# Reviewing substitutions in a minibinder for a PUR-family protein

The target is a PUR-alpha/beta/gamma DNA/RNA-binding protein from Bacteroidota: MEHDDRVKNDTVYTSKVRAGKRRTYFFDVKKTKGDDYYISLTESTKKFNSDGYERHKIFLYKEDFNRFIAQLQETIDYVKKELLPDFDYDQVERRQAEWEATQKEKENSESSEEDMNW

The starting design is a 71-residue minibinder: SIEADRREERILKGLVADLERLFAIYDGKADEAMYNGDRKLAGKALPFLFFLRANINFFDRRIEELRARRQ

Predicted complex (target, then binder):
């Protein structure tokens, strides 16, 4: 019989980024019993031929927030500027905006149109 | 043979289920350690979780290969 004398949901805030049809990054702010906070960063990927998800997670501590994000941005900028400058890094957001605009037009129209799938 | 492939697939599915169960246990231990402020204990659990995930993924790929041979 499992016993846990802690509240299971220590999460006080969650955000996510869909990184494709099968992968999502979760950013969970969790509270410790000593009123400290940390981020649990989880990569969740839907399994191919079974139900469920494979997860990889790390913990990000508040004293590392500034260095972590600065170094991550610098590394991303290196890829964008030095290695793949011609890739369209805005294409996902543009496709979402076009899909949303199409849905708004469908709401103003009685006819149904074929939807863009993600 | 088809019979041998089905037997191997069944064994591998059982192994994956066991490893997923073990993953869930240590995932909870890492979260509990973090709740308690014990970063050292949490830091010991994370490499083991990555190890378990790598092995589960390896066996999941073998299961997929066995299924593909029957199609």
């Amino acid at each position: 019989m499992e016993h846990d004398d802690r509240v299971k949901n220590d999460t006080v805030y969650t955000s996510k980024v869909r990184a494709g049809k099968r992968r999502t990054y979760f950013f969970d702010v969790k509270k410790t019993k000593g009123d400290d906070y940390y981020i649990s960063l989880t990569e969740s990927t839907k399994k191919f031929n079974s139900d469920g998800y494979e997860r990889h997670k790390i913990f990000l501590y508040k004293e590392d927030f500034n260095r972590f994000i600065a170094q991550l941005q610098e590394t991303i900028d290196y890829v964008k500027k030095e290695l793949l400058p011609d890739f369209d890094y805005d294409q996902v957001e543009r496709r979402q905006a076009e899909w949303e605009a199409t849905q708004k037009e469908k709401e103003n129209s009685e006819s149904s149109e074929e939807d863009m799938n993600w | 043979s088809i019979e041998a492939d089905r037997r191997e697939e069944r064994i591998l599915k059982g192994l994956v289920a066991d490893l997923e169960r073990l993953f869930a246990i240590y995932d909870g231990k890492a979260d509990e350690a973090m709740y308690n402020g014990d970063r050292k204990l949490a830091g010991k659990a994370l490499p083991f979780l990555f190890f378990l995930r790598a092995n589960i993924n390896f066996f999941d790929r073998r299961i997929e290969e066995l299924r593909a041979r029957r199609q």

The site lies mostly on the target's strands. Tyr38, Ile58, Phe59 and neighbouring Tyr61 offer nonpolar surface, among charged residues such as Lys30, Asp36, Lys47, Glu54, Lys57 and Glu63. The binder meets it with two helices.

All structures and binding effects described here are computed, not measured. Each variant is built on and compared with the reference, the best design up to that point.

## Arg67 to Gly

Changing binder Arg67 to Gly leaves the predicted interaction about the same. This helix 2 arginine only grazes target Asn49, and glycine makes no lasting contact, so there seems little to lose. The starting design remains the reference.

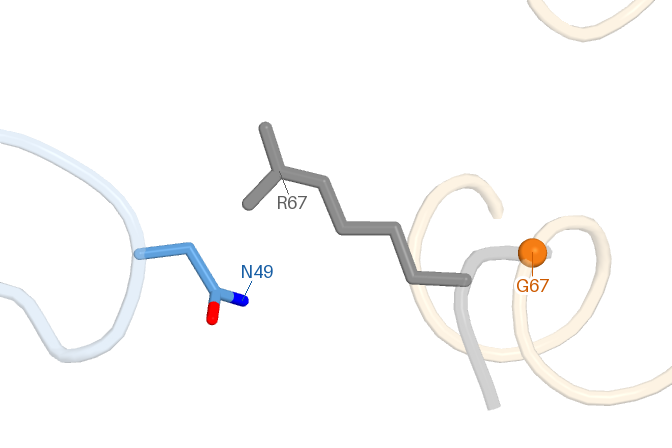
Arg67 to Gly near target Asn49, with the old side chain in gray, the new in orange and target residues in blue. Dashes in these pictures mark polar contacts in a single prediction; some don't hold up in repeat predictions, and the text doesn't count them.

## Arg53 to Glu

With Glu replacing Arg53 in helix 2, the prediction hardly moves. Both side chains rest against target Glu54 and His56. Arginine sits near the like charge of target Lys47; glutamate adds a hydrogen bond to the backbone of target Arg55 but sits near the like charge of Glu54. One repulsion probably replaces another, and the reference stands.

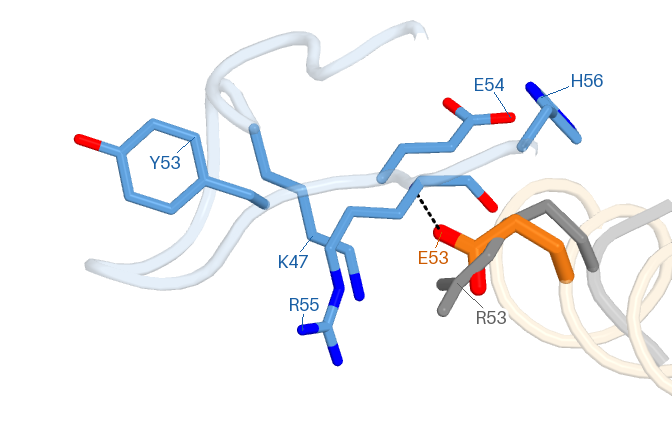
Arg53 to Glu, with target Lys47, Glu54, Arg55 and His56.

## Arg53 to Gln

Arg53 to Gln comes out ahead in the prediction. Glutamine keeps the contacts with target Glu54 and His56 and forms the same bond to the Arg55 backbone as glutamate, while binder Asn57 gains packing against Glu54. With both target charges nearby, a neutral amide plausibly fits because it repels neither. Gln53 joins the reference.

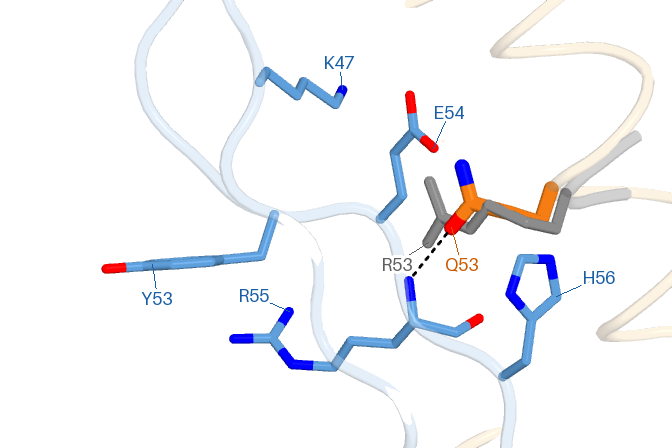
Arg53 to Gln, with target Lys47, Glu54, Arg55 and His56.

## Asp31 to Tyr

The modelled interaction gets stronger when Asp31, in helix 1, becomes Tyr. Aspartate forms salt bridges with target Lys30 and Lys57. Tyrosine instead lies against both lysines, Ser40 and Phe59, and hydrogen-bonds to Ser40 and Lys57. Elsewhere, binder Leu46 reaches target Ile58, and binder Asn36 loses its packing against target Lys33.

Lysines have long hydrocarbon stems, and covering them with a ring that can also hydrogen-bond appears to be worth more than pairing with their charges. Tyr31 is carried forward.

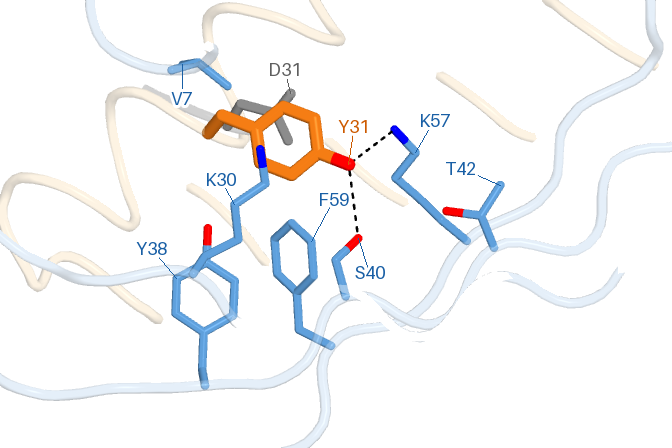
Asp31 to Tyr, with target Lys30, Ser40, Lys57 and Phe59.

## Met34 to Leu

Met34 to Leu, in helix 1, is expected to reduce affinity. Both residues touch target Tyr38, Phe59 and Tyr61. Although binder Gln53 gains a hydrogen bond to target Arg55, binder Ala42, Leu46 and Phe50 lose contact with target Phe59, Ile58 and Lys57, respectively. Branched leucine may fit the aromatic cluster less well than flexible methionine, unsettling helix 2. Met34 stays.

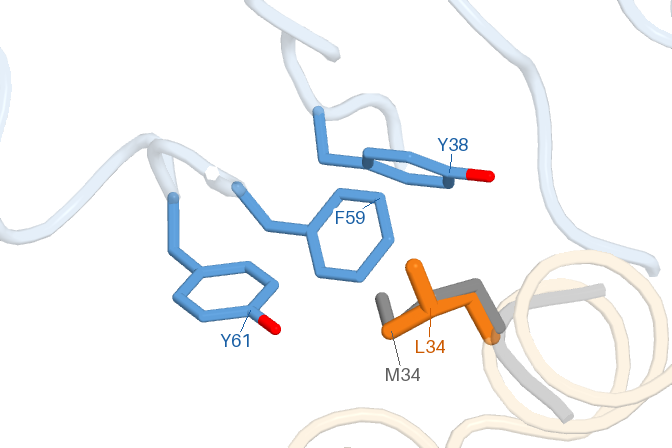
Met34 to Leu, with target Tyr38, Phe59 and Tyr61.

## Ala45 to Ile and Phe59 to Tyr

Together, binder Ala45 to Ile and Phe59 to Tyr come out ahead in the prediction. Neither helix 2 position touches the target consistently, before or after, so the contacts do not explain the gain, and neither substitution can be credited alone. Both enter the reference.

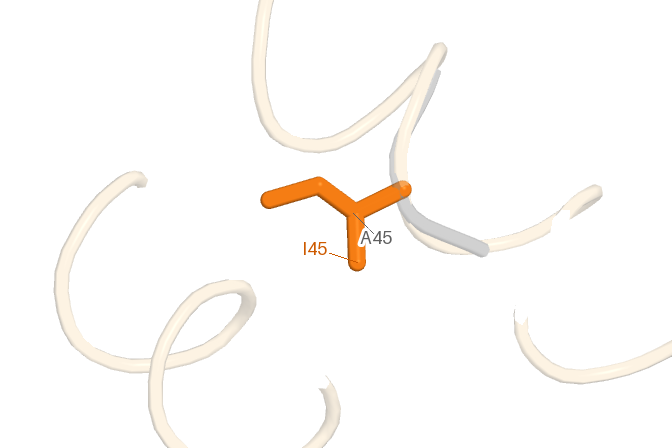
Ala45 to Ile, with no target residue close enough to draw.

## Met34 to Gln and Asn57 to Glu

Pairing Met34 to Gln with Asn57 to Glu puts the design far behind in the prediction, with no reliable placement on the target. In the reference, Met34 meets the target's aromatic cluster and Asn57, in helix 2, meets target Glu54. A polar group among the rings or an acid beside an acid could each be costly, but this variant cannot separate them. Neither is kept.

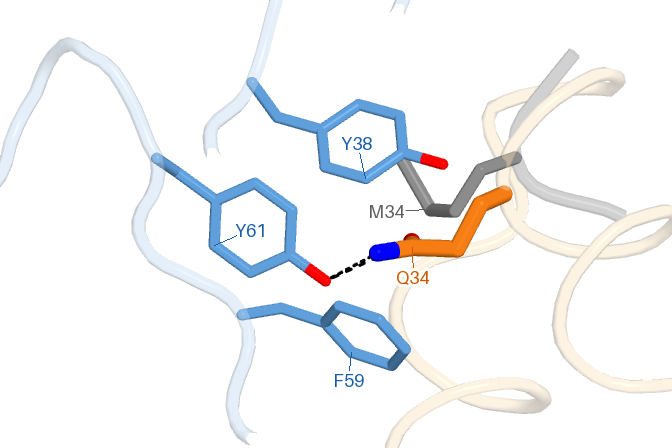
Met34 to Gln, with target Tyr38, Phe59 and Tyr61.

## Arg39 to Lys

The modelled interaction gets much weaker when Arg39, in helix 2, becomes Lys. Arginine bridges to target Asp36 and Glu63 and leans on Tyr61, despite nearby Lys62. Lysine keeps Tyr61 and Glu63 but loses Asp36. Binder Glu20 gains a salt bridge to target Arg55, and Tyr31 loses a contact with target Val7.

Arginine's broad guanidinium group probably spans the two acids in a way that lysine's single amine cannot. Arg39 is retained.

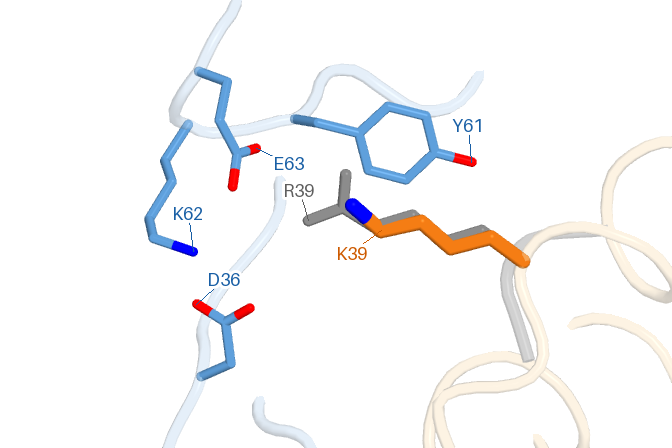
Arg39 to Lys, with target Asp36, Tyr61, Lys62 and Glu63.

## Leu46 to Tyr

Leu46 to Tyr is expected to reduce affinity sharply. From helix 2, leucine fits against target Lys57, Ile58 and Phe59, whereas the tyrosine variant yields no dependable model of the complex. The larger, polar-tipped ring may not fit this nonpolar space, though there are no new contacts to check that against. The reference keeps Leu46.

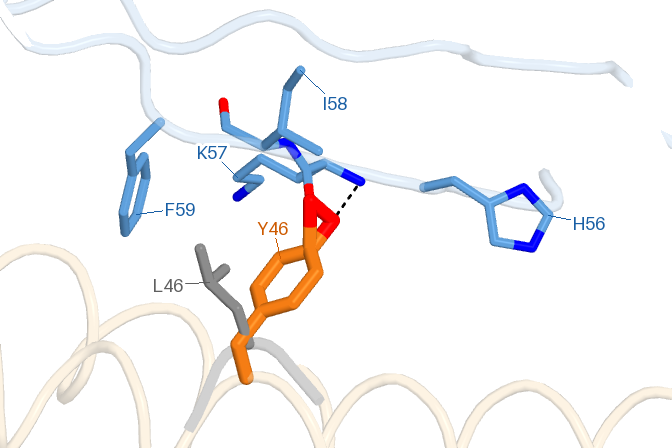
Leu46 to Tyr, with target His56, Lys57, Ile58 and Phe59.

## Asn57 to Glu

On its own, binder Asn57 to Glu falls far behind in the prediction. Glutamate touches target Glu54 as asparagine does, but brings a like charge, making repulsion the likely cause. This substitution could account for the earlier pair's large loss, leaving the effect of Gln34 unknown. Asn57 stays.

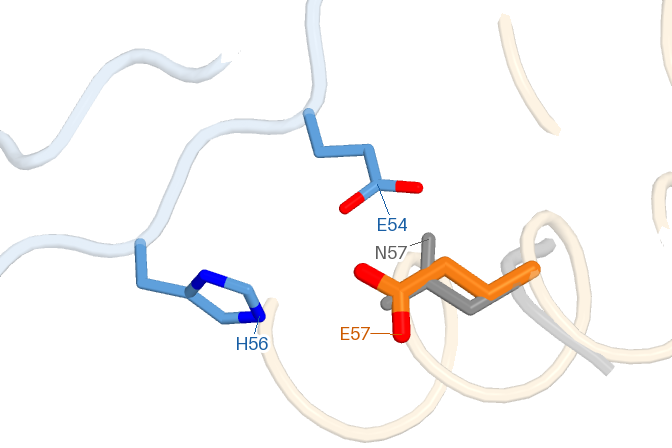
Asn57 to Glu, with target Glu54 and His56.

## Asp27 to Thr

Replacing Asp27 in helix 1 with Thr makes the modelled interaction weaker. Threonine still touches target Lys57 but cannot form aspartate's salt bridge to it, and binder Tyr31 loses target Val7. The charge pairing appears to matter here, and Asp27 is kept.

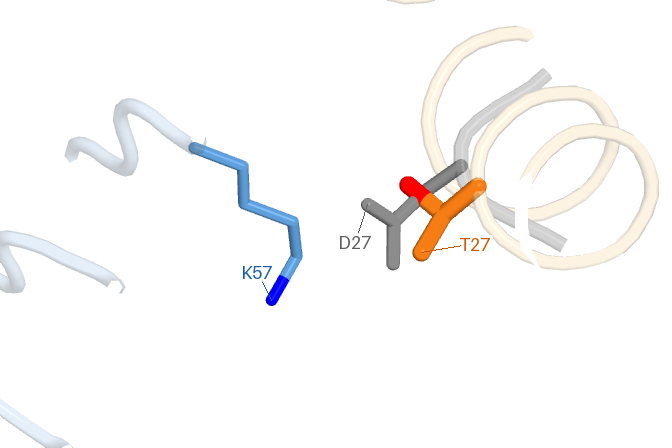
Asp27 to Thr, with target Lys57.

## Phe50 to Asp

Phe50 to Asp, in helix 2, comes out behind in the prediction. The phenylalanine ring covers target His56 and Lys57, while aspartate only brushes His56. Binder Leu46 also loses target Ile58, and Tyr31 loses Val7. A short acid presumably cannot replace the ring's broad surface, so the reference is unchanged.

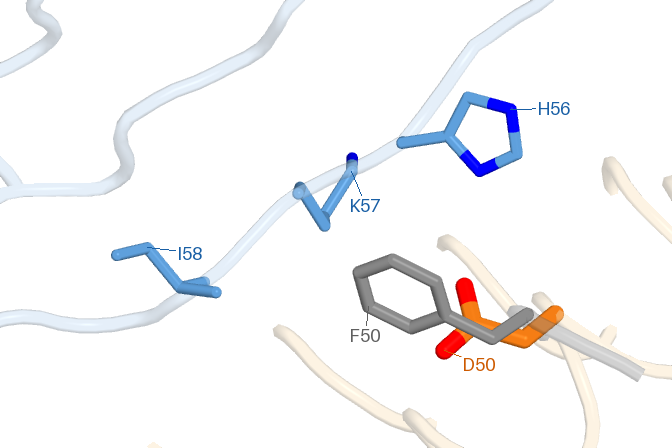
Phe50 to Asp, with target His56, Lys57 and Ile58.

## Pro47 to Ala

Binder Pro47 to Ala is expected to enhance affinity. Neither residue has a persistent target contact, but binder Phe50 gains one with target Ile58. Proline lacks the backbone NH that a helix uses for hydrogen bonding, so alanine may let helix 2 sit more regularly against the strand. Ala47 becomes part of the reference.

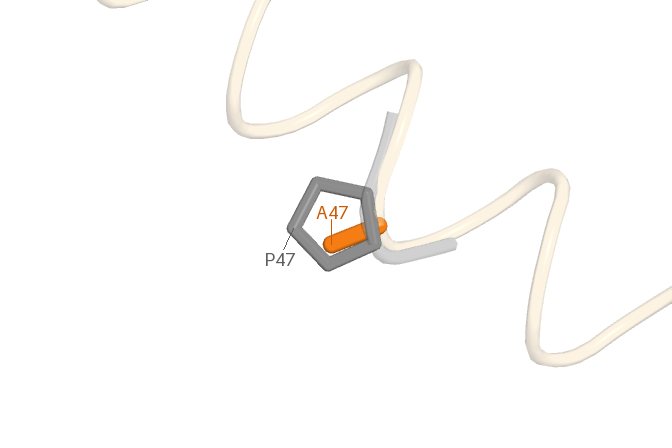
Pro47 to Ala, with no target residue close enough to draw.

## Leu46 to Lys

With Lys in place of Leu46, the modelled interaction gets far weaker. Lysine still reaches target Lys57 and Phe59 but misses Ile58. Binder Ala30 loses target Phe59, Phe50 loses Lys57, and Asn36 loses its hydrogen bond to Lys33. New polar links from binder Glu20 to target Arg55 and from Asn57 to Glu54 do not compensate.

Together with the tyrosine result, this suggests that the position needs a compact, wholly nonpolar side chain. Leu46 remains.

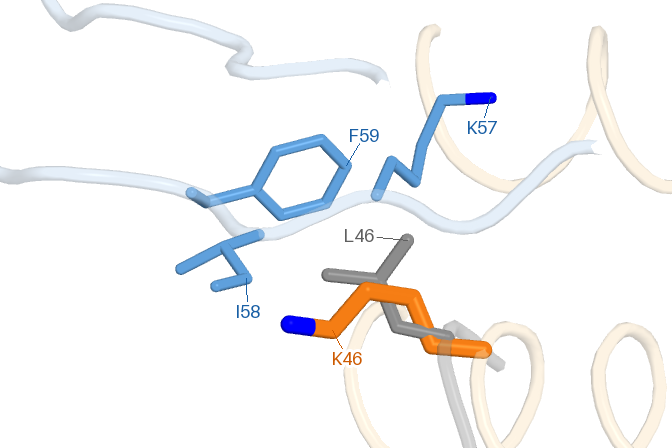
Leu46 to Lys, with target Lys57, Ile58 and Phe59.

## Tyr31 to Trp and Glu32 to Leu

The combination of Tyr31 to Trp and Glu32 to Leu lands far behind in the prediction. Tryptophan touches target Asp10, giving up tyrosine's packing and its hydrogen bonds to Ser40 and Lys57. Position 32, also in helix 1, has no stable target contact with either residue. The lost tyrosine contacts are a plausible cause, but the substitutions are not isolated. Both are dropped.

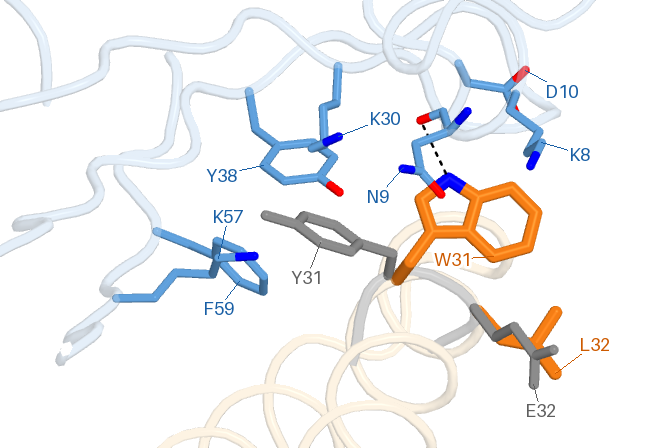
Tyr31 to Trp and Glu32 to Leu, with target Asp10, Lys30, Lys57 and Phe59.

## Glu20 to Ile and Gly28 to Asp

Glu20 to Ile with Gly28 to Asp, both in helix 1, leaves predicted affinity essentially unchanged. Isoleucine gives up glutamate's salt bridge to target Lys47, while aspartate forms one with target Lys8 where glycine had no steady contact. The effects may cancel, or both may be small. Neither substitution is adopted.

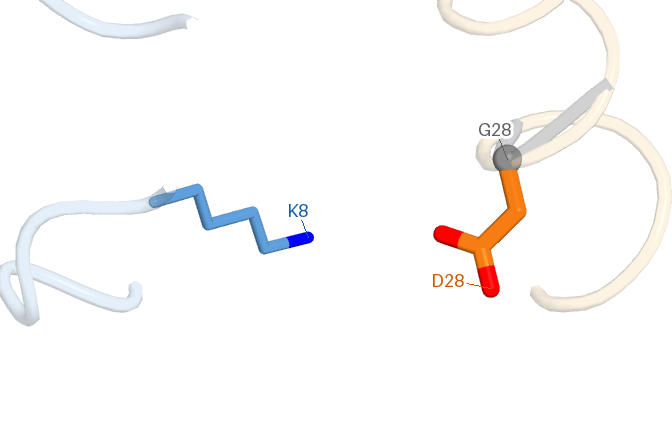
Gly28 to Asp, with target Lys8.

## Tyr31 to Glu

Tyr31 to Glu is expected to reduce affinity. Glutamate forms salt bridges with target Lys30 and Lys57, as the original aspartate does, and rests against Lys30, but it loses tyrosine's contacts with Ser40 and Phe59. With both acids trailing tyrosine, charge pairing seems a poorer use of this position. Tyr31 stays.

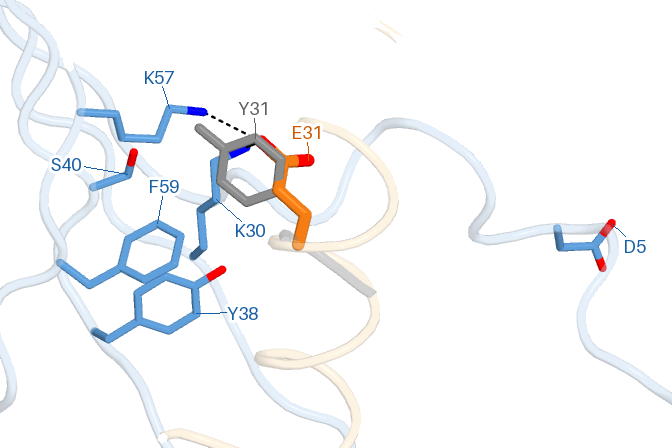
Tyr31 to Glu, with target Lys30, Ser40, Lys57 and Phe59.

## The final design

The best design carries Asp31 to Tyr, Ala45 to Ile, Pro47 to Ala, Arg53 to Gln and Phe59 to Tyr. It comes out far ahead of the start in the prediction, with a confidently modelled interface.

Its sequence is: SIEADRREERILKGLVADLERLFAIYDGKAYEAMYNGDRKLAGKILAFLFFLQANINFYDRRIEELRARRQ

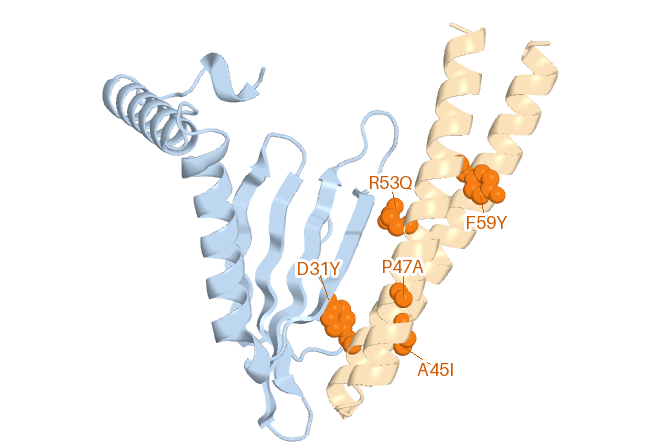
The final complex, with the target pale blue, the binder pale orange and side chains that differ from the start as orange spheres.

## What this target wants from a binder

The predictions favor close packing over the target's strands. Flexible Met34 suits target Tyr38, Phe59 and Tyr61, while compact Leu46 and aromatic Phe50 cover target His56 through Phe59. Tyr31 combines a ring with hydrogen bonds to target Ser40 and Lys57.

Around this core, they favor Arg39 between target Asp36 and Glu63, Asp27 opposite target Lys57, and neutral amides at binder positions 53 and 57 beside target Glu54. Away from direct contact, they prefer Ala47 to proline, and Ile45 with Tyr59 as a pair.

They argue against acids at binder positions 31, 50 and 57, tyrosine or lysine at 46, and threonine at 27. Even the seemingly conservative Met34 to Leu and Arg39 to Lys are expected to reduce affinity, so shape appears to matter here as well as charge and hydrophobicity.